Client: My target is a STAS-like domain-containing protein from Clostridium: MEIMISDILQSDSAVSVNQGDVVYKQLFSEINLIKSQNTKEDIIIHFDNITDLTTAFLNNSIAKLFLNFDQEYLLSHLKFQGFTNKTHINLLKLSLSNAIIFTQSKEVN

The starting design is a 65-residue minibinder: MTEEDVKKLVLERGFPELVENSGSIALKYFIRKFLEAKRNGESISEPEKELEELRRLLDRIVEEN

This is the structural model for those sequences.
Amino acid sequence: MEIMISDILQSDSAVSVNQGDVVYKQLFSEINLIKSQNTKEDIIIHFDNITDLTTAFLNNSIAKLFLNFDQEYLLSHLKFQGFTNKTHINLLKLSLSNAIIFTQSKEVN
Amino acid sequence: MTEEDVKKLVLERGFPELVENSGSIALKYFIRKFLEAKRNGESISEPEKELEELRRLLDRIVEEN
């Protein structure tokens, strides 16, 4: 399954927490649908045409998924493509790093 | 070993994204892990392995094209 961030937002800017919530809700719904169908389908998230990107957006859209879905599932099925800006790649990798480390540190006795 | 030494090590391991934000949760985690290993007289090979595994994981799921 493929998702285009610019189409969801109807914008080339992905910068706000509110925009992050819009993308999160759609991803949440799509992931639950895929899991209900019991398929091993990957979710390919495209950042094509995005010219402005922030950690505020990424944390509230992508990283927030780690609060609601199993980390092993997400890391096995999410793929991110379409970047033409190295800075945007770095922002995503940072947001994912923080989510992964935060989730591991919440493993509690 | 200092925080700046750890930041240099992270850069040398090809993970510059992690040091670009000094307030990052992940960076603070690794700084603590490396400094604790050194303080305890332990090898830093375990935190280095953990860092490399994280870097490889992110390179697998995030494409540049």

How does it sit?

Consultant: Every binding effect here is computed from how a model rates its predicted interface, and neither structures nor outcomes are measured. Binder helices 2, 3 and 4 lie along the target helix spanning I89 to F102, with A26 against target S97, N98 and I101. Binder I61 and E63 hydrogen-bond to the backbone of target strand residue F80, and V62 nestles among target F80, F83, L92 and K93.

Client: What does F15→Y/E20→R/A26→D do?

Consultant: It brings a large predicted loss, with no reliable placement of the binder. Position 26 puts a charge where a methyl group met target I101, a plausible cause, though any of the mutations could contribute.

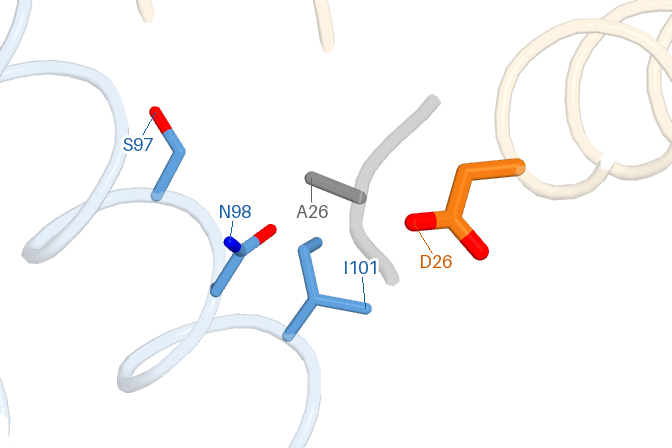
A26→D laid onto the earlier pose near target S97, N98 and I101, with the old side chain gray, the new one orange and target residues blue. Here and below, any dashes link polar atoms that lie close in one sampled model; the text counts only contacts that most of the models share.

Client: And L9→I/F15→M/L57→I/I61→M?

Consultant: Predicted affinity rises, making this the current lead. M61 keeps the backbone bond and adds packing against target L75, F80 and L96, so flexible methionine may fill this hydrophobic patch better. I57 still meets target L75, binder R60 now bonds to that residue's backbone, and positions 9 and 15 make no lasting contact. Credit stays with the set.

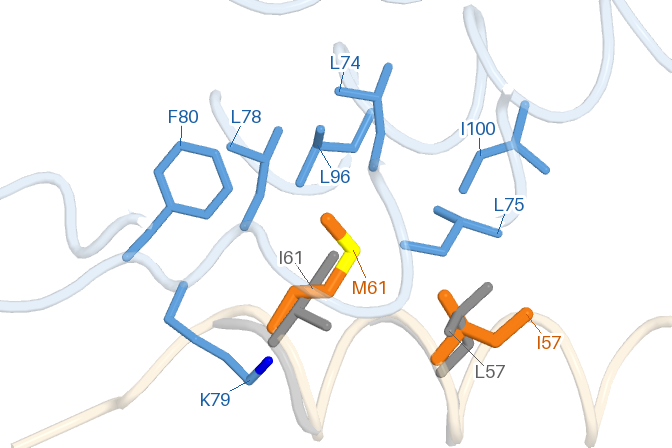
I61→M and L57→I beside target L75, F80 and L96.

Client: How about A26→L/K33→R/L58→Y/M61→F?

Consultant: It ranks far lower, and the model cannot settle on a pose. Positions 26, 58 and 61 all lay against the target, so bulkier or stiffer side chains may not fit.

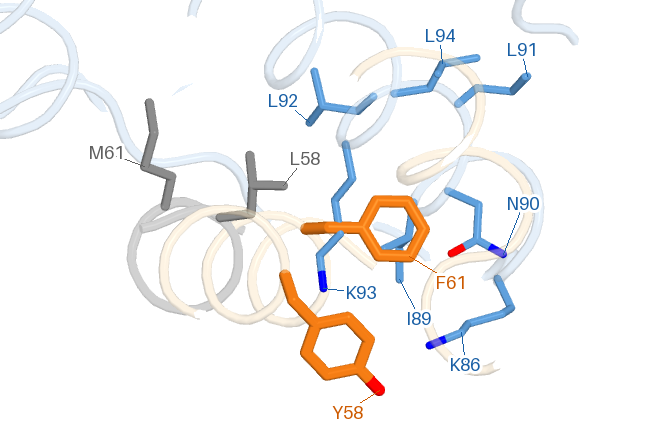
M61→F and L58→Y laid onto the earlier pose near target L92 and K93.

Client: What happens with E20→N/G23→Y/A26→E?

Consultant: Predicted affinity falls sharply. E26 still touches target S97 and I101, but it and binder I25 lose their backbone bonds to target N98. N20 and Y23 find no partner. The longer side chain at 26 may push helix 3 out of bonding position.

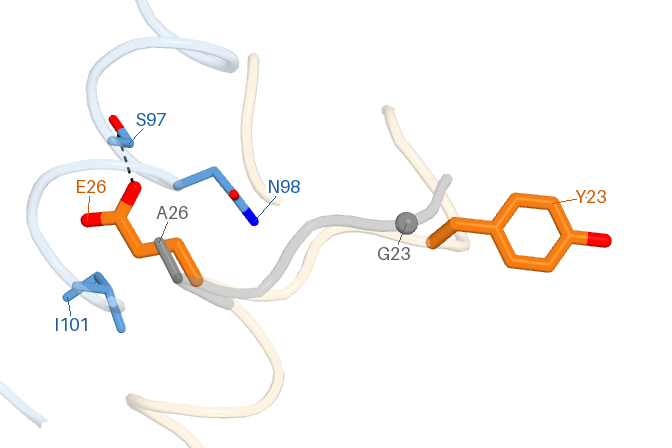
A26→E and G23→Y near target S97, N98 and I101.

Client: What of E17→I/L18→I/E63→Q?

Consultant: That is a predicted loss. I17 adds contact with target L94, I18 only grazes the target, and Q63 keeps its backbone bond but drops the hydrogen bond to target Q81. These mixed changes don't clearly explain the result.

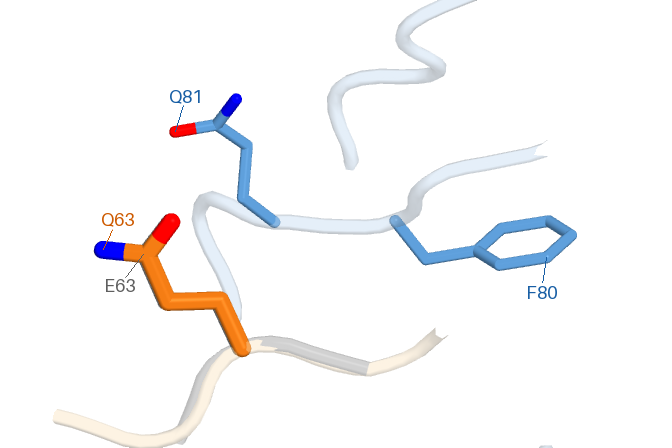
E63→Q beside target F80 and Q81.

Client: Where does L18→Y/E20→Q/I25→Q/K33→L land?

Consultant: Far below the current lead in the ranking. Y18 gains a hydrogen bond to target S97, but Q25 no longer rests against target N98, and binder E17 and L54 slip off target K93 and S97 respectively. The tyrosine may crowd its neighbors.

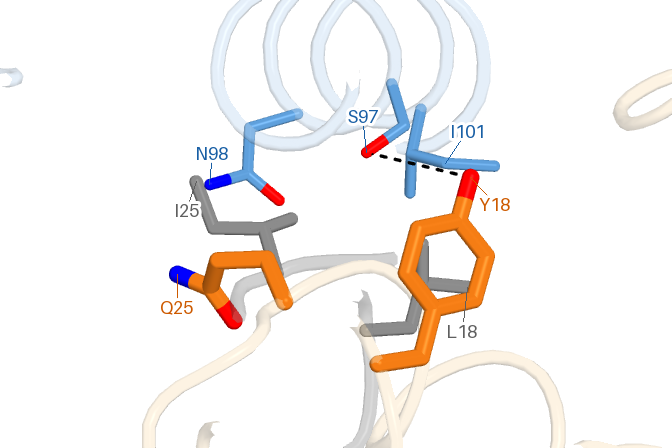
I25→Q and L18→Y near target S97, N98 and I101.

Client: And L11→I/N21→Y/L58→V?

Consultant: This is a predicted gain and becomes the current lead. Where N21 met only target L94, Y21 also covers L91, and an aromatic ring suits those leucines. Binder E17 reaches target L94 too. V58 keeps target K93 but gives up L96, while I11 stays off the interface. The ring is a likely contributor, though it isn't isolated.

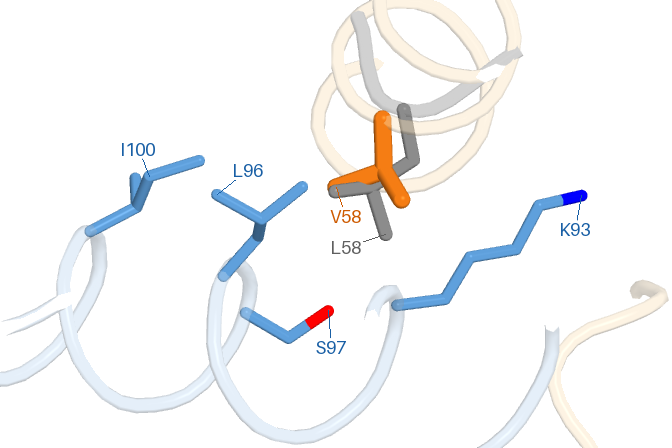
L58→V near target K93, L96, S97 and I100.

Client: How does E17→S/A26→G/R60→K/E64→P fare?

Consultant: The predicted loss is large. S17 retains only target N90, G26 loses the packing against target S97 and I101, and K60 drops the bond to target L75. P64 abandons target I89 and the salt bridge with K93. Contacts thin out across the whole site.

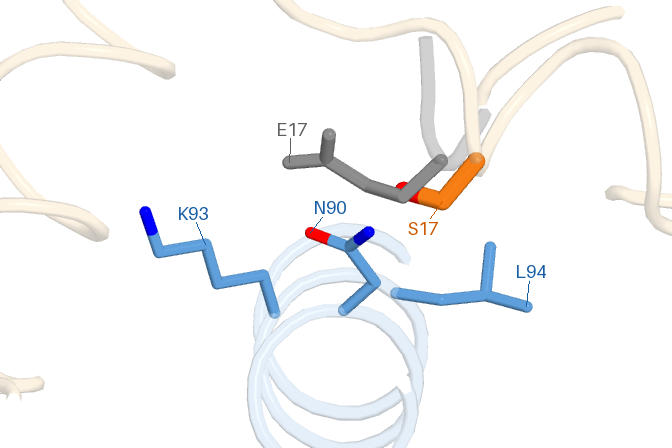
E17→S beside target N90, K93 and L94.

Client: What about E52→D/E53→K/R56→K/V58→I?

Consultant: Predicted affinity is about unchanged, so the current lead stays. Positions 52, 53 and 56 have no lasting target contact before or after. I58 regains target L96, but binder E17 loses target L94 and V62 loses target F83, perhaps offsetting it.

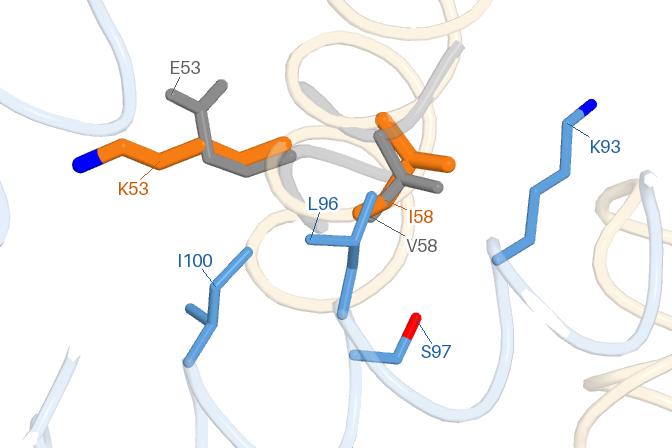
V58→I and E53→K with target K93, L96, S97 and I100.

Client: And L18→K/E63→D/E64→P?

Consultant: It ranks much lower. The shorter D63 keeps its backbone bond but no longer reaches target Q81, and P64 cannot pair with target K93. K18 makes no contact, and binder P16 replaces E17 against target N90, K93 and L94, suggesting that helix 2 shifts.

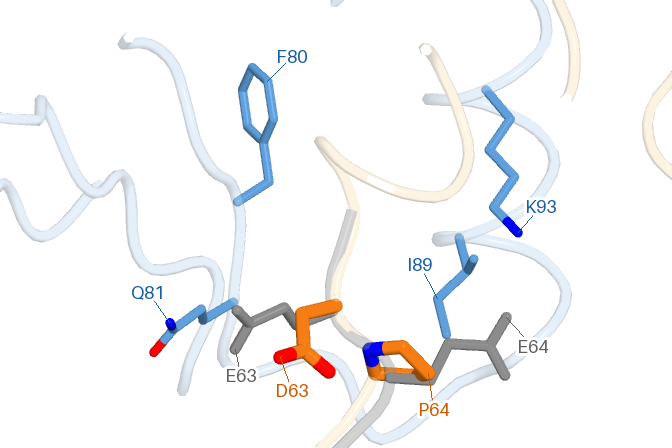
E63→D and E64→P near target F80, Q81, I89 and K93.

Client: What comes of E17→G/I25→R/A26→Y/V62→P?

Consultant: Predicted affinity drops steeply, and no trustworthy pose emerges. All these positions touched the target. Glycine removes a side chain, arginine and tyrosine add bulk near target N98, and proline may distort the backbone beside target F80.

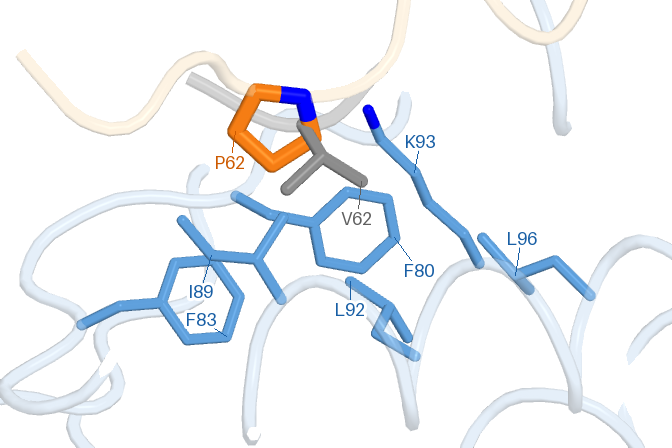
V62→P among target F80, F83, L92 and K93.

Client: How about L54→F/D59→S/E63→Q?

Consultant: It ranks level with the current lead, which stays. F54 covers target S97, I100 and I101 as leucine did. S59 gives up the salt bridge to target K93, and Q63 the hydrogen bond to target Q81, so neither bond appears essential.

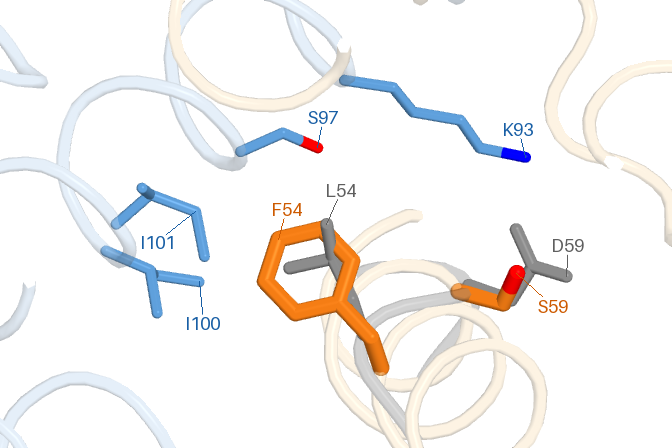
L54→F and D59→S near target K93, S97, I100 and I101.

Client: And Y21→L/A26→W/E63→L/E64→M?

Consultant: A large predicted loss follows. L21 adds target N90 and L63 adds target I44 and K79, but W26 loses target I101 and the N98 bond, while M64 leaves target I89 and K93. Extra hydrophobic contacts apparently cannot compensate.

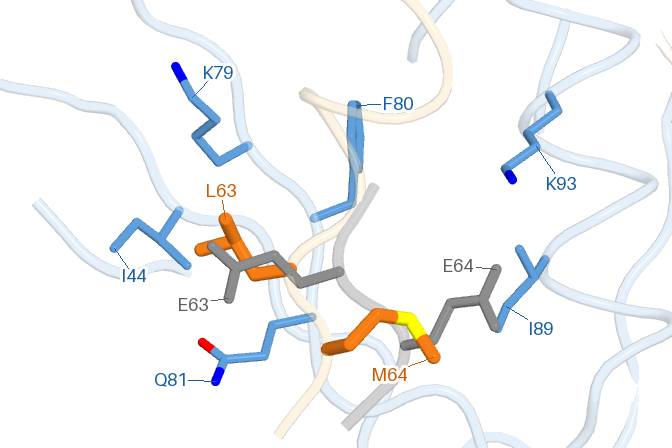
E63→L and E64→M with target I44, K79, Q81, I89 and K93.

Client: What does E17→T/Y21→F/R60→I give?

Consultant: It ranks lower. F21 still covers target L91 and L94. T17 gains a bond to the backbone of target N90 but loses K93, and I60 cannot hydrogen-bond to target L75. Those losses seem likelier causes than the missing tyrosine hydroxyl.

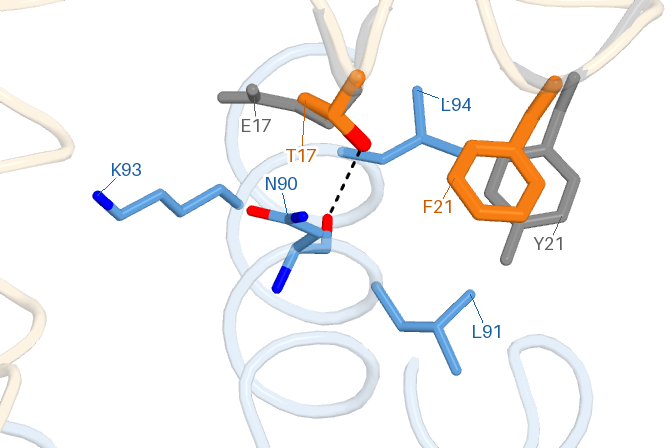
E17→T and Y21→F beside target N90, L91, K93 and L94.

Client: What about Y21→N/A26→L/L54→F?

Consultant: Predicted affinity falls a long way. N21 gives up target L91, L26 loses the bond to target N98, and F54 loses target S97. Since F54 was tolerated earlier, suspicion falls mainly on positions 21 and 26.

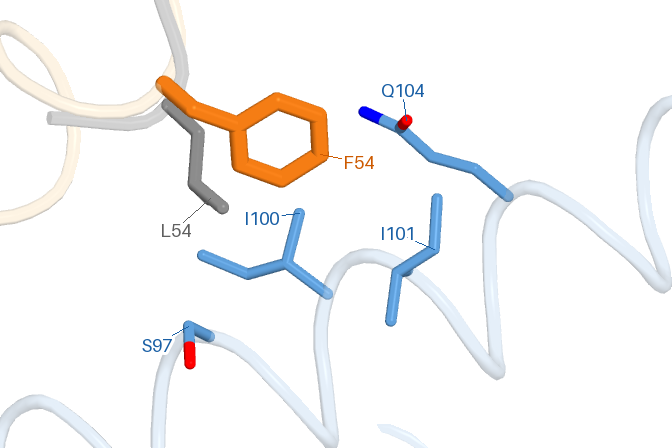
L54→F near target S97, I100, I101 and Q104.

Client: And E20→R/A26→L/R60→E?

Consultant: That ranks far lower. R20 only brushes target N90, as glutamate did, and E60 loses the bond to target L75. Binder L26 and I25 both lose their bonds to target N98, again suggesting too little room for leucine.

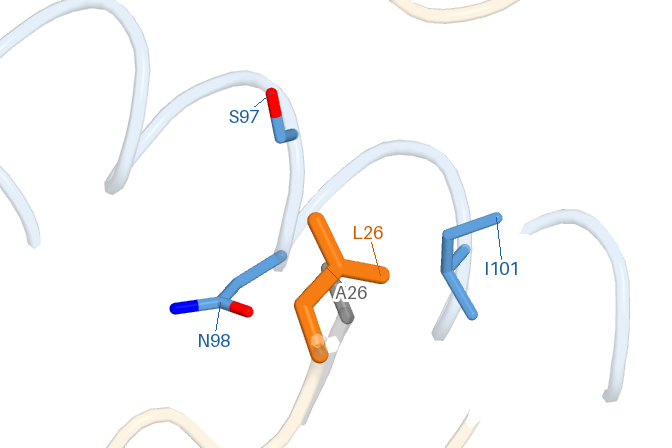
A26→L against target S97, N98 and I101.

Client: How does L18→V/Y29→F/V62→A/E64→I do?

Consultant: The model predicts a large loss. V18 and F29 keep their predecessors' contacts, but A62 withdraws from target F80, F83 and L92, probably leaving a hydrophobic gap. I64 cannot form the salt bridge with target K93, and binder E63 loses its backbone bond to target F80.

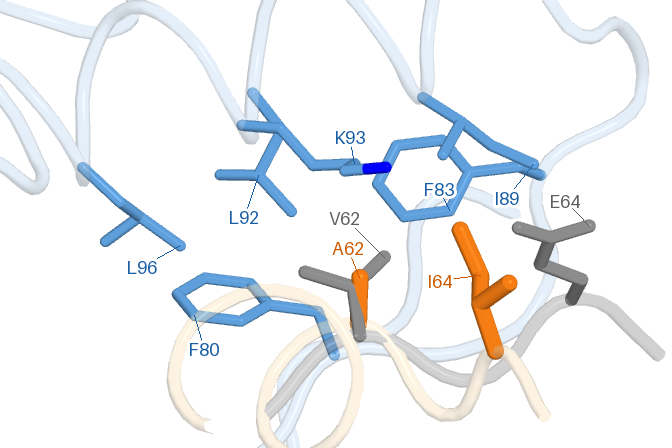
V62→A and E64→I near target F80, F83, I89, L92 and K93.

Client: Which design is best overall?

Consultant: The one combining L9→I/F15→M/L57→I/I61→M with L11→I/N21→Y/L58→V. It ranks far higher than the start, with a confidently predicted interface.

Its sequence is: MTEEDVKKIVIERGMPELVEYSGSIALKYFIRKFLEAKRNGESISEPEKELEELRRIVDRMVEEN

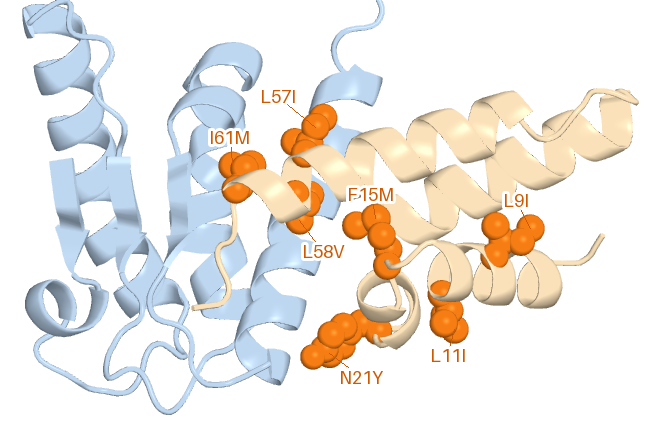
The final complex, with the target pale blue, the binder pale orange and side chains that differ from the start as orange spheres.

Client: So what does this target want from a binder?

Consultant: The predictions favor hydrophobic side chains of the right size: methionine at binder position 61 against target L75, L78, F80 and L96, valine at 62 among target F80, F83 and L92, and an aromatic at 21 over target L91 and L94. Position 54 accepts leucine or phenylalanine, and 58 valine or isoleucine.

They also favor backbone bonds from binder 61 and 63 to target F80, and from binder 25 and 26 to target N98. Alanine seems to suit 26, since every variant replacing it, even with glycine, ranks far lower. Long polar side chains complete the edges: binder E17 along target N90, K93 and L94, R60 bonding to target L75, and E64 pairing with target K93.

The predictions argue against bulk or charge at 26, shrinking 62, and proline at 62 or 64. Variants altering binder L18 or E20 also rank lower, for reasons their faint contacts don't explain. Because mutations always come in groups here, each preference is an inference.